# Side-chain edits in a nanobody against a PadR family regulator

The target is a PadR family transcriptional regulator from Planctomycetota.

Target sequence: MPPRMADKLERDLSVGTAWLVVLAVIAGADEAIHGYEIARRLADDAPEGLSFKQGTLYPMLRAMEADGLIRSSLVPSTEGPARKCFVLTPDGRRVLSAWTDTWRRTSRWVNRIVGGLDAGR

Starting nanobody, numbered sequentially: QVQLQESGGGLVQAGGSLRLSCAASGQTSRVFSMGWFRQAPGKEREFVALIRLGSGITYYADSVQGRFTISRDNAETTVYLQMNSLKPEDTAVYYCAALQPFFPNMGLRISYWGQGTQVTVSS

A model of the two together, with the target as the first chain:
Amino acid sequence: MPPRMADKLERDLSVGTAWLVVLAVIAGADEAIHGYEIARRLADDAPEGLSFKQGTLYPMLRAMEADGLIRSSLVPSTEGPARKCFVLTPDGRRVLSAWTDTWRRTSRWVNRIVGGLDAGR
Amino acid sequence: QVQLQESGGGLVQAGGSLRLSCAASGQTSRVFSMGWFRQAPGKEREFVALIRLGSGITYYADSVQGRFTISRDNAETTVYLQMNSLKPEDTAVYYCAALQPFFPNMGLRISYWGQGTQVTVSS
Repeated sequence: MPPRMADKLERDLSVGTAWLVVLAVIAGADEAIHGYEIARRLADDAPEGLSFKQGTLYPMLRAMEADGLIRSSLVPSTEGPARKCFVLTPDGRRVLSAWTDTWRRTSRWVNRIVGGLDAGR
Repeated sequence: QVQLQESGGGLVQAGGSLRLSCAASGQTSRVFSMGWFRQAPGKEREFVALIRLGSGITYYADSVQGRFTISRDNAETTVYLQMNSLKPEDTAVYYCAALQPFFPNMGLRISYWGQGTQVTVSS
């Protein structure tokens, strides 16, 4: 594979992984979650090179909402203006389930092959 | 793995009605939408109707709009196609299809097909 094609594949995998973890964070919240809190939870233990700045996250949230995977609402706040918060839709839960299952299968397969490289010599 | 089983096909006179069913089994929680395609002899398989299992949003081909209704059961594992005002040109093998999101991108792909059920509309 040409080096430019390999770089494209790596970027596509990173984007897909980012969408999965964003959906998972929203699904794991006890209630509607603000974009700042999504970014904060994703920053915890994030792999090097995978960064969720607000300039990256909010376009993703807009795309997910346009696709019907999440829904936003304004949530009142006692300490300032209402905050834009997010929840998964029923369509979003089905996407999360499908991607989680595929990721688990893919990561197990990759880890088996890569783990063979680390096996004792 | 998802398996799809169609039923409800048959022979009907023009103007009549049929109801097709498609039951999904296996790992159905990852199916995003289900629907129907049809193939008449000598023609390519064409879209008929689709439903998002989560939201219930439906889509129809122009040729069946207003005559066909797609729906799903509460468990979201079976879809139905109610076909009213049938015409001879509706004669085809009807295939159930299940679409799932293709990881790592956001695209939807038809990932599973049923075996097909014959619908024949006589004049």

All structures and outcomes here come from computational prediction, not measurement, and real binding may differ.

## 1. F32N and F103L

In the starting design, the first reference, F32 of CDR1 lay against the target's D91 and V95, and F103 of CDR3 against its G16, W99 and T102. With F32N and F103L, the mutant ranked far lower and had no reliable pose. Losing both aromatic rings probably removed important packing, though either edit could have been responsible.

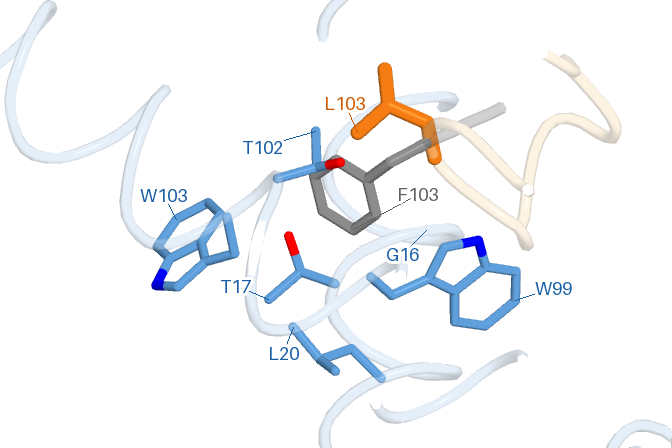
F103L laid onto the reference pose near target G16, W99 and T102, with the old side chain gray, the new one orange and target residues blue. The close-ups each come from a single predicted structure, whose polar contacts are dashed; some don't hold up in repeat predictions, and the text doesn't count them.

## 2. G54R and F103P

G54R replaced a CDR2 glycine that grazed target P90, D91 and R94, while F103P removed the ring contacting target G16, W99 and T102. Predicted binding was greatly reduced, and the complex could not be modelled with confidence. Arginine may have crowded R94, or proline may have distorted CDR3 and left the ring's site empty.

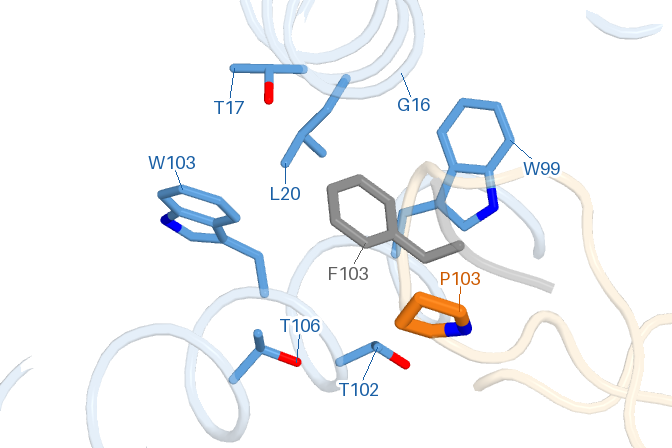
F103P laid onto the reference pose, with target G16, L20, W99 and T102.

## 3. S55R and N105M

S55R altered a CDR2 serine that hydrogen-bonded to target D91 through both backbone and side chain; N105M altered a CDR3 residue with no stable partner. The mutant ranked much lower, its placement uncertain. Although arginine complements aspartate in charge, it may have been too long to replace serine's close-range bonding. The effect of N105M could not be separated.

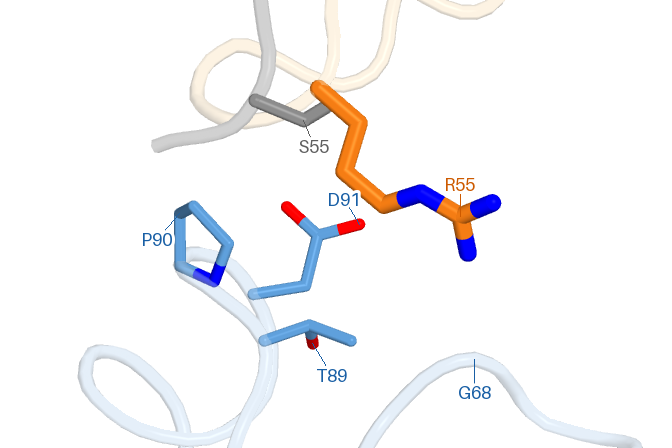
S55R beside target G68, T89, P90 and D91.

## 4. F32R

F32R alone exchanged the ring resting on target D91 and V95 for a positive side chain. Predicted affinity decreased sharply, and no dependable pose emerged. The nearby aspartate evidently offered too little compensation, suggesting that this position needed nonpolar packing against V95 more than a charge partner for D91.

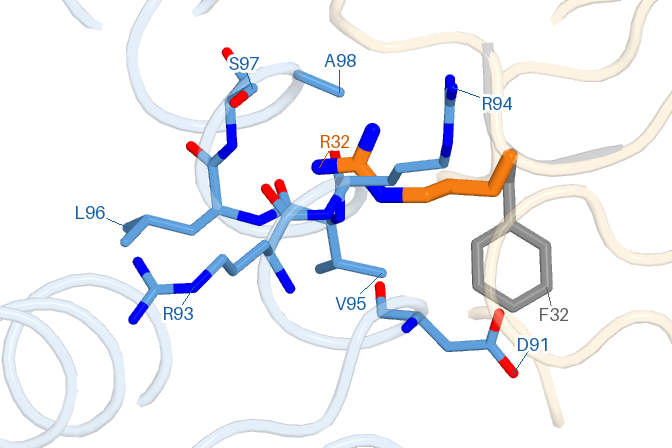
F32R laid onto the reference pose, with target D91, R94 and V95.

## 5. R30E and P104N

R30 of CDR1 touched target A98 and formed a salt bridge with D101, close to the like charge of R105. P104 of CDR3 only brushed target G16. Combining R30E with P104N gave a mutant predicted to bind far worse, with no trustworthy arrangement of the chains. Repulsion between glutamate and D101 was a plausible cause, although P104N may have contributed.

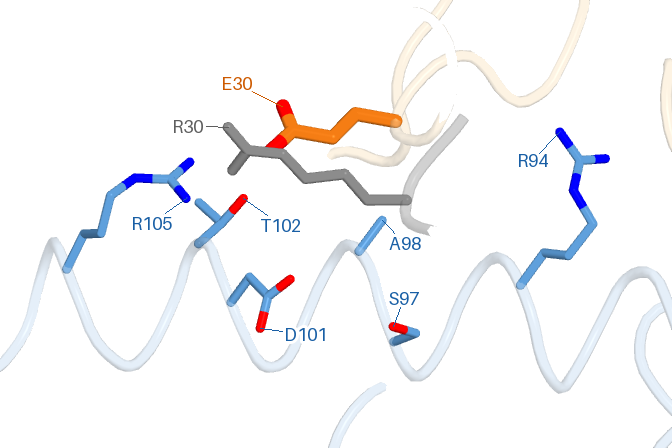
R30E near target A98, D101 and R105.

## 6. S29G

S29G removed the side chain of a CDR1 serine in marginal contact with target R94 and S97. Predicted binding was essentially unchanged, and the reference was kept. Glycine made the same faint contacts, so the serine hydroxyl had probably contributed little.

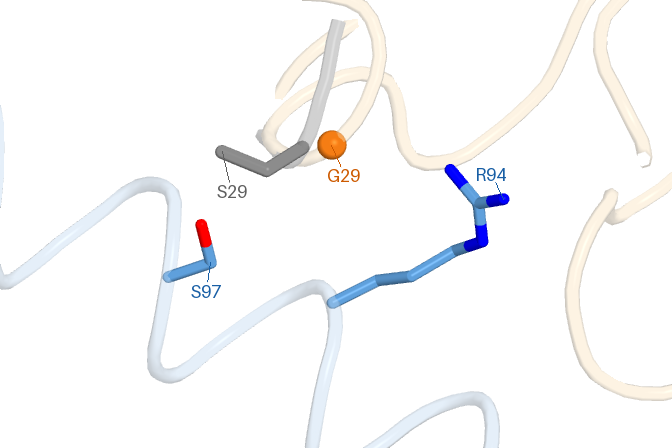
S29G beside target R94 and S97.

## 7. S29R and P104G

S29R and P104G changed two peripheral residues, the serine near target R94 and S97 and the proline near target G16. The mutant ranked higher and became the reference. R29 still only skimmed the same partners, while G104 lightly touched target G16, W19 and W99. The binder's unedited M106 gained packing against target D67 and L69. Glycine's flexibility may have let CDR3 settle differently, but neither edit was tested alone.

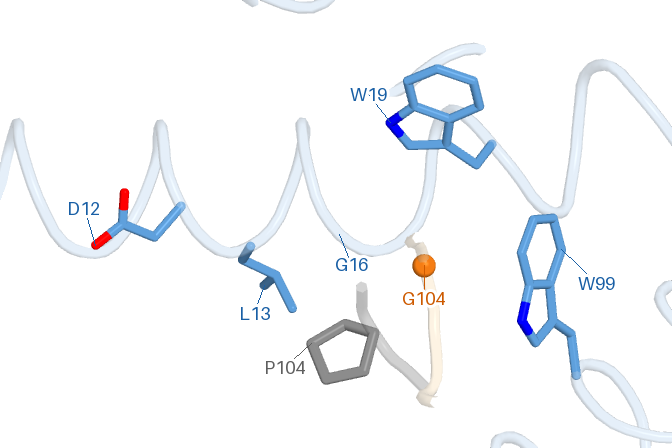
P104G near target G16, W19 and W99.

## 8. R52S and L53D

In CDR2, R52 lay along target D91, formed a salt bridge with it and hydrogen-bonded to the backbone of D67; L53 leaned on target R94. After R52S and L53D, predicted affinity decreased steeply and the pose was unreliable. Serine presumably could not span the arginine's partners, and aspartate, though opposite in charge to R94, gave up leucine's nonpolar surface near the acidic D91.

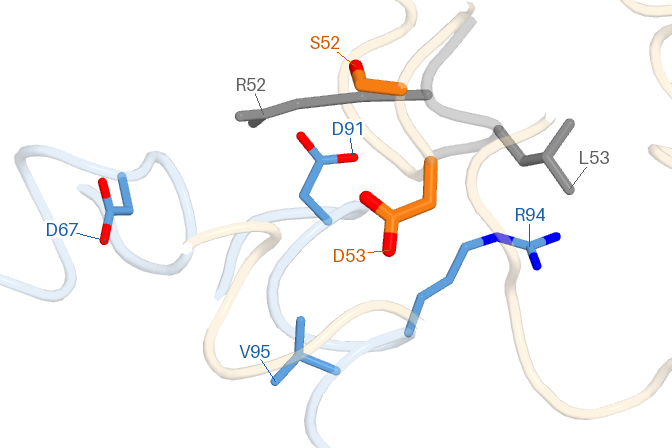
R52S and L53D laid onto the reference pose, with target D67, D91, R94 and V95.

## 9. R29K and R30E

R29K kept a positive charge at the fringe of target R94 and S97, while R30E reversed the charge of the residue touching target A98 and paired with D101. This mutant ranked far below the reference and lacked a credible pose. R30E had now appeared in two large declines, strengthening the case against an acid facing D101 without isolating it.

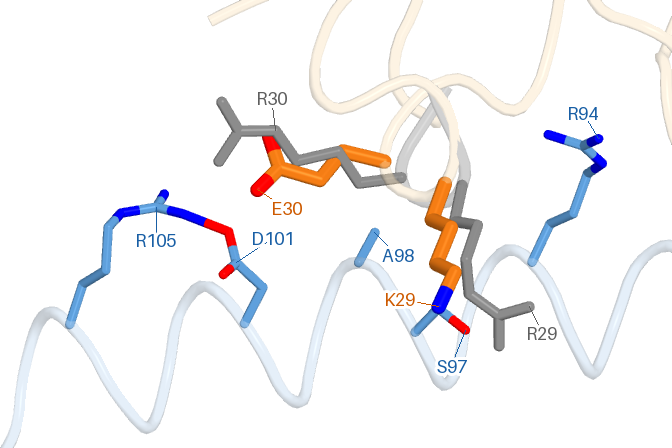
R29K and R30E laid onto the reference pose, with target R94, S97, D101 and R105.

## 10. F32W and G54N

F32W enlarged the ring against target D91 and V95, and G54N added a side chain at the edge of target P90, D91 and R94. The pair was predicted to bind much worse, and the nanobody could not be placed reliably. Extra bulk at either position may have disturbed the fit around D91, so keeping position 32 aromatic did not guarantee a fit.

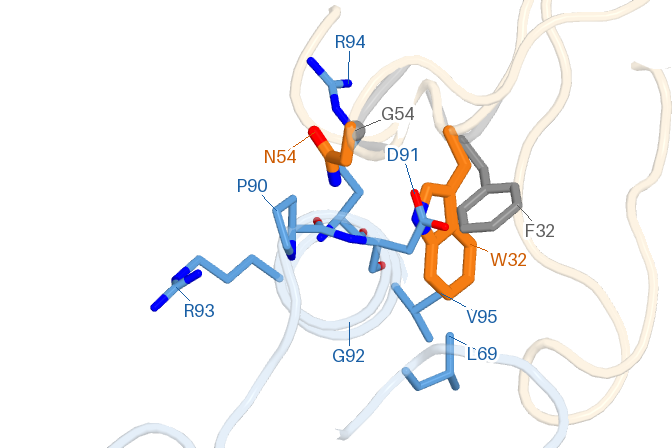
F32W and G54N laid onto the reference pose, with target P90, D91, R94 and V95.

## 11. F102I

F102I changed a CDR3 residue whose backbone hydrogen-bonded to target W99. Predicted binding was improved, and the edit was carried forward. I102 kept that bond and added no contacts, leaving the gain unexplained at the interface. The branched side chain may have better supported the loop's shape.

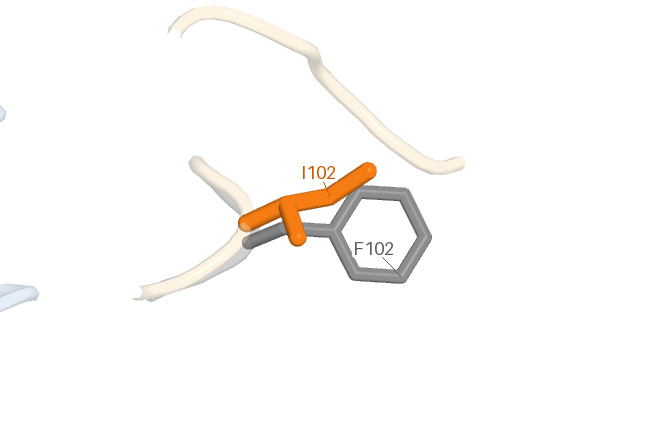
F102I, with no target residue close enough to be drawn.

## 12. R52E and S55P

R52E and S55P altered the CDR2 residues bonded to target D91, the arginine also reaching the backbone of target D67. The ranking fell a long way, and no convincing complex was obtained. Glutamate would be expected to repel D91, while proline has neither serine's hydroxyl nor a backbone NH. Either change could have undone the polar network.

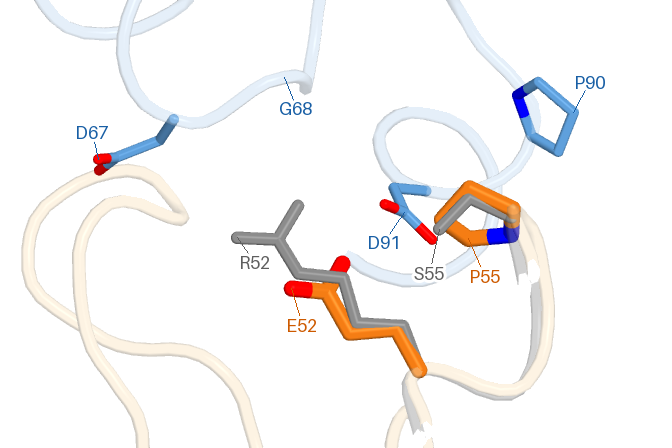
R52E and S55P laid onto the reference pose, with target D67, G68, P90 and D91.

## 13. Q27N and R30T

Q27N shortened a CDR1 residue with no persistent target contact. R30T replaced the arginine that, in this reference, lay against target A98 and D101 near R105. Predicted affinity increased, making this mutant the reference. N27 formed a new hydrogen bond to D101, and T30 preserved the packing on A98 and D101. Neutral threonine may have relieved repulsion from R105 without the conflict that glutamate would have with D101. The gain could have come from either edit or both.

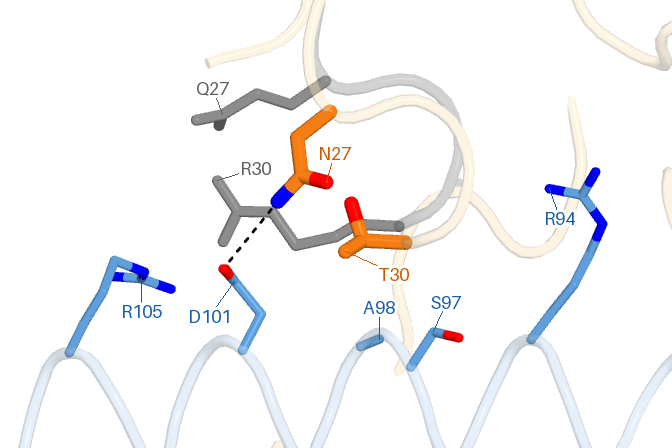
Q27N and R30T near target A98, D101 and R105.

## 14. N105S

N105S shortened a CDR3 asparagine that by now grazed target W99. The mutant was predicted to bind better and replaced the reference. S105 made only light contact with target W19 and W99. A smaller side chain may have sat more easily near these tryptophans, though such faint contacts explained little.

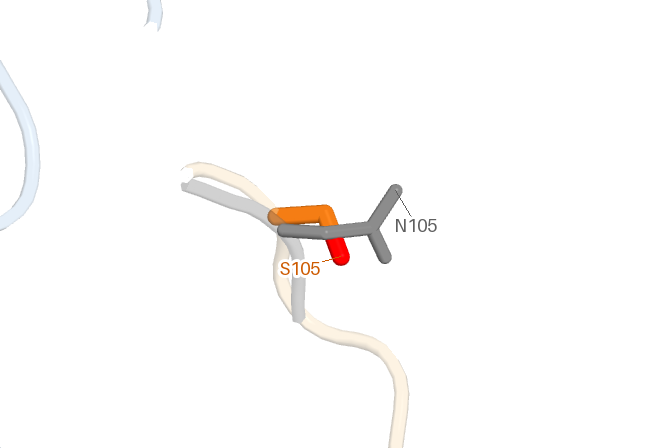
N105S, with no target residue near enough to be shown.

## 15. L53S and S55G

L53S trimmed the CDR2 leucine resting on target R94, and S55G removed the hydroxyl bonded to target D91. Predicted binding was severely reduced, with the pose left in doubt, and the reference was retained. Lost packing, lost hydrogen bonding or a looser loop could each have been the cause.

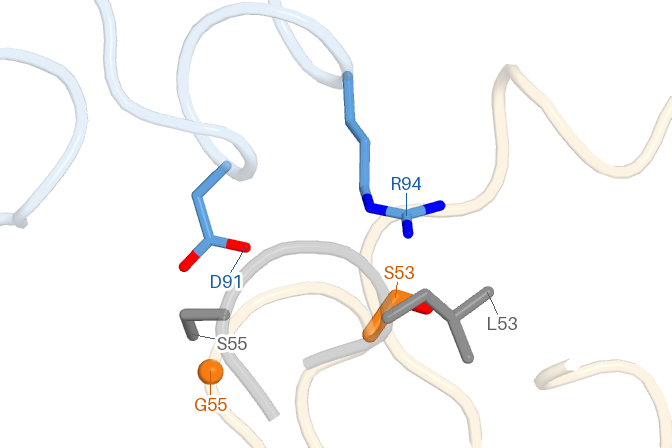
L53S and S55G beside target D91 and R94.

## The final design

Mutant 14 was the best overall, carrying Q27N, S29R, R30T, F102I, P104G and N105S. It ranked far higher than the start, and its interface was predicted with confidence.

Final sequence: QVQLQESGGGLVQAGGSLRLSCAASGNTRTVFSMGWFRQAPGKEREFVALIRLGSGITYYADSVQGRFTISRDNAETTVYLQMNSLKPEDTAVYYCAALQPIFGSMGLRISYWGQGTQVTVSS

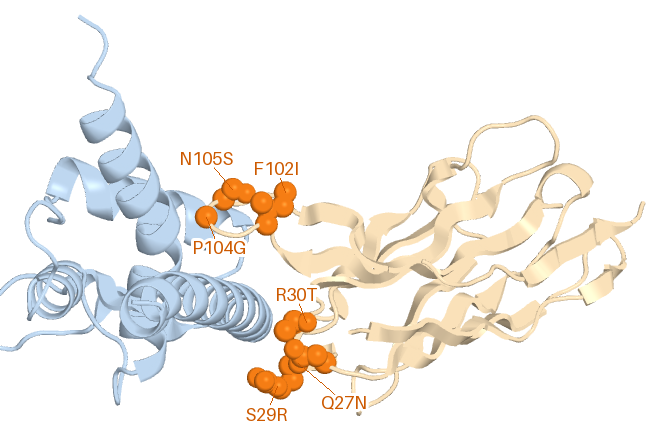
The final complex, with the target pale blue, the binder pale orange and side chains that differ from the start as orange spheres.

## What the predictions favor

The modelled interface centered on the target helix bearing D91, R94, V95, A98, W99 and D101. Around target D91, the predictions favored the binder's long, positive R52, small hydroxyl-bearing S55 and nonpolar F32, which also covered V95. Target R94 was held by the backbones of binder T28 and V31, packing from L53 and a salt bridge from framework E76.

Farther along, neutral polar side chains suited target D101: binder N27 hydrogen-bonded to it and T30 rested against it. Binder R29 bonded to target S97 in the final model.

CDR3 supplied a largely nonpolar surface. P101 met target V95, A98 and W99; the F103 ring met G16, L20, W99, T102 and W103; and M106 met W19, D67 and L69. The predictions favored isoleucine at binder position 102, whose backbone bonded to target W99, and small residues at 104 and 105.

The binder changes to avoid were arginine at 32 and, on the less certain evidence of paired edits, other replacements of F32 or F103, acids at 30, 52 or 53, added bulk at 54, and loss of the R52, L53 or S55 side chains. Overall, the predictions favored preserving the contacts around target D91 and R94 and the ring against W99, while adjusting the loop residues around them.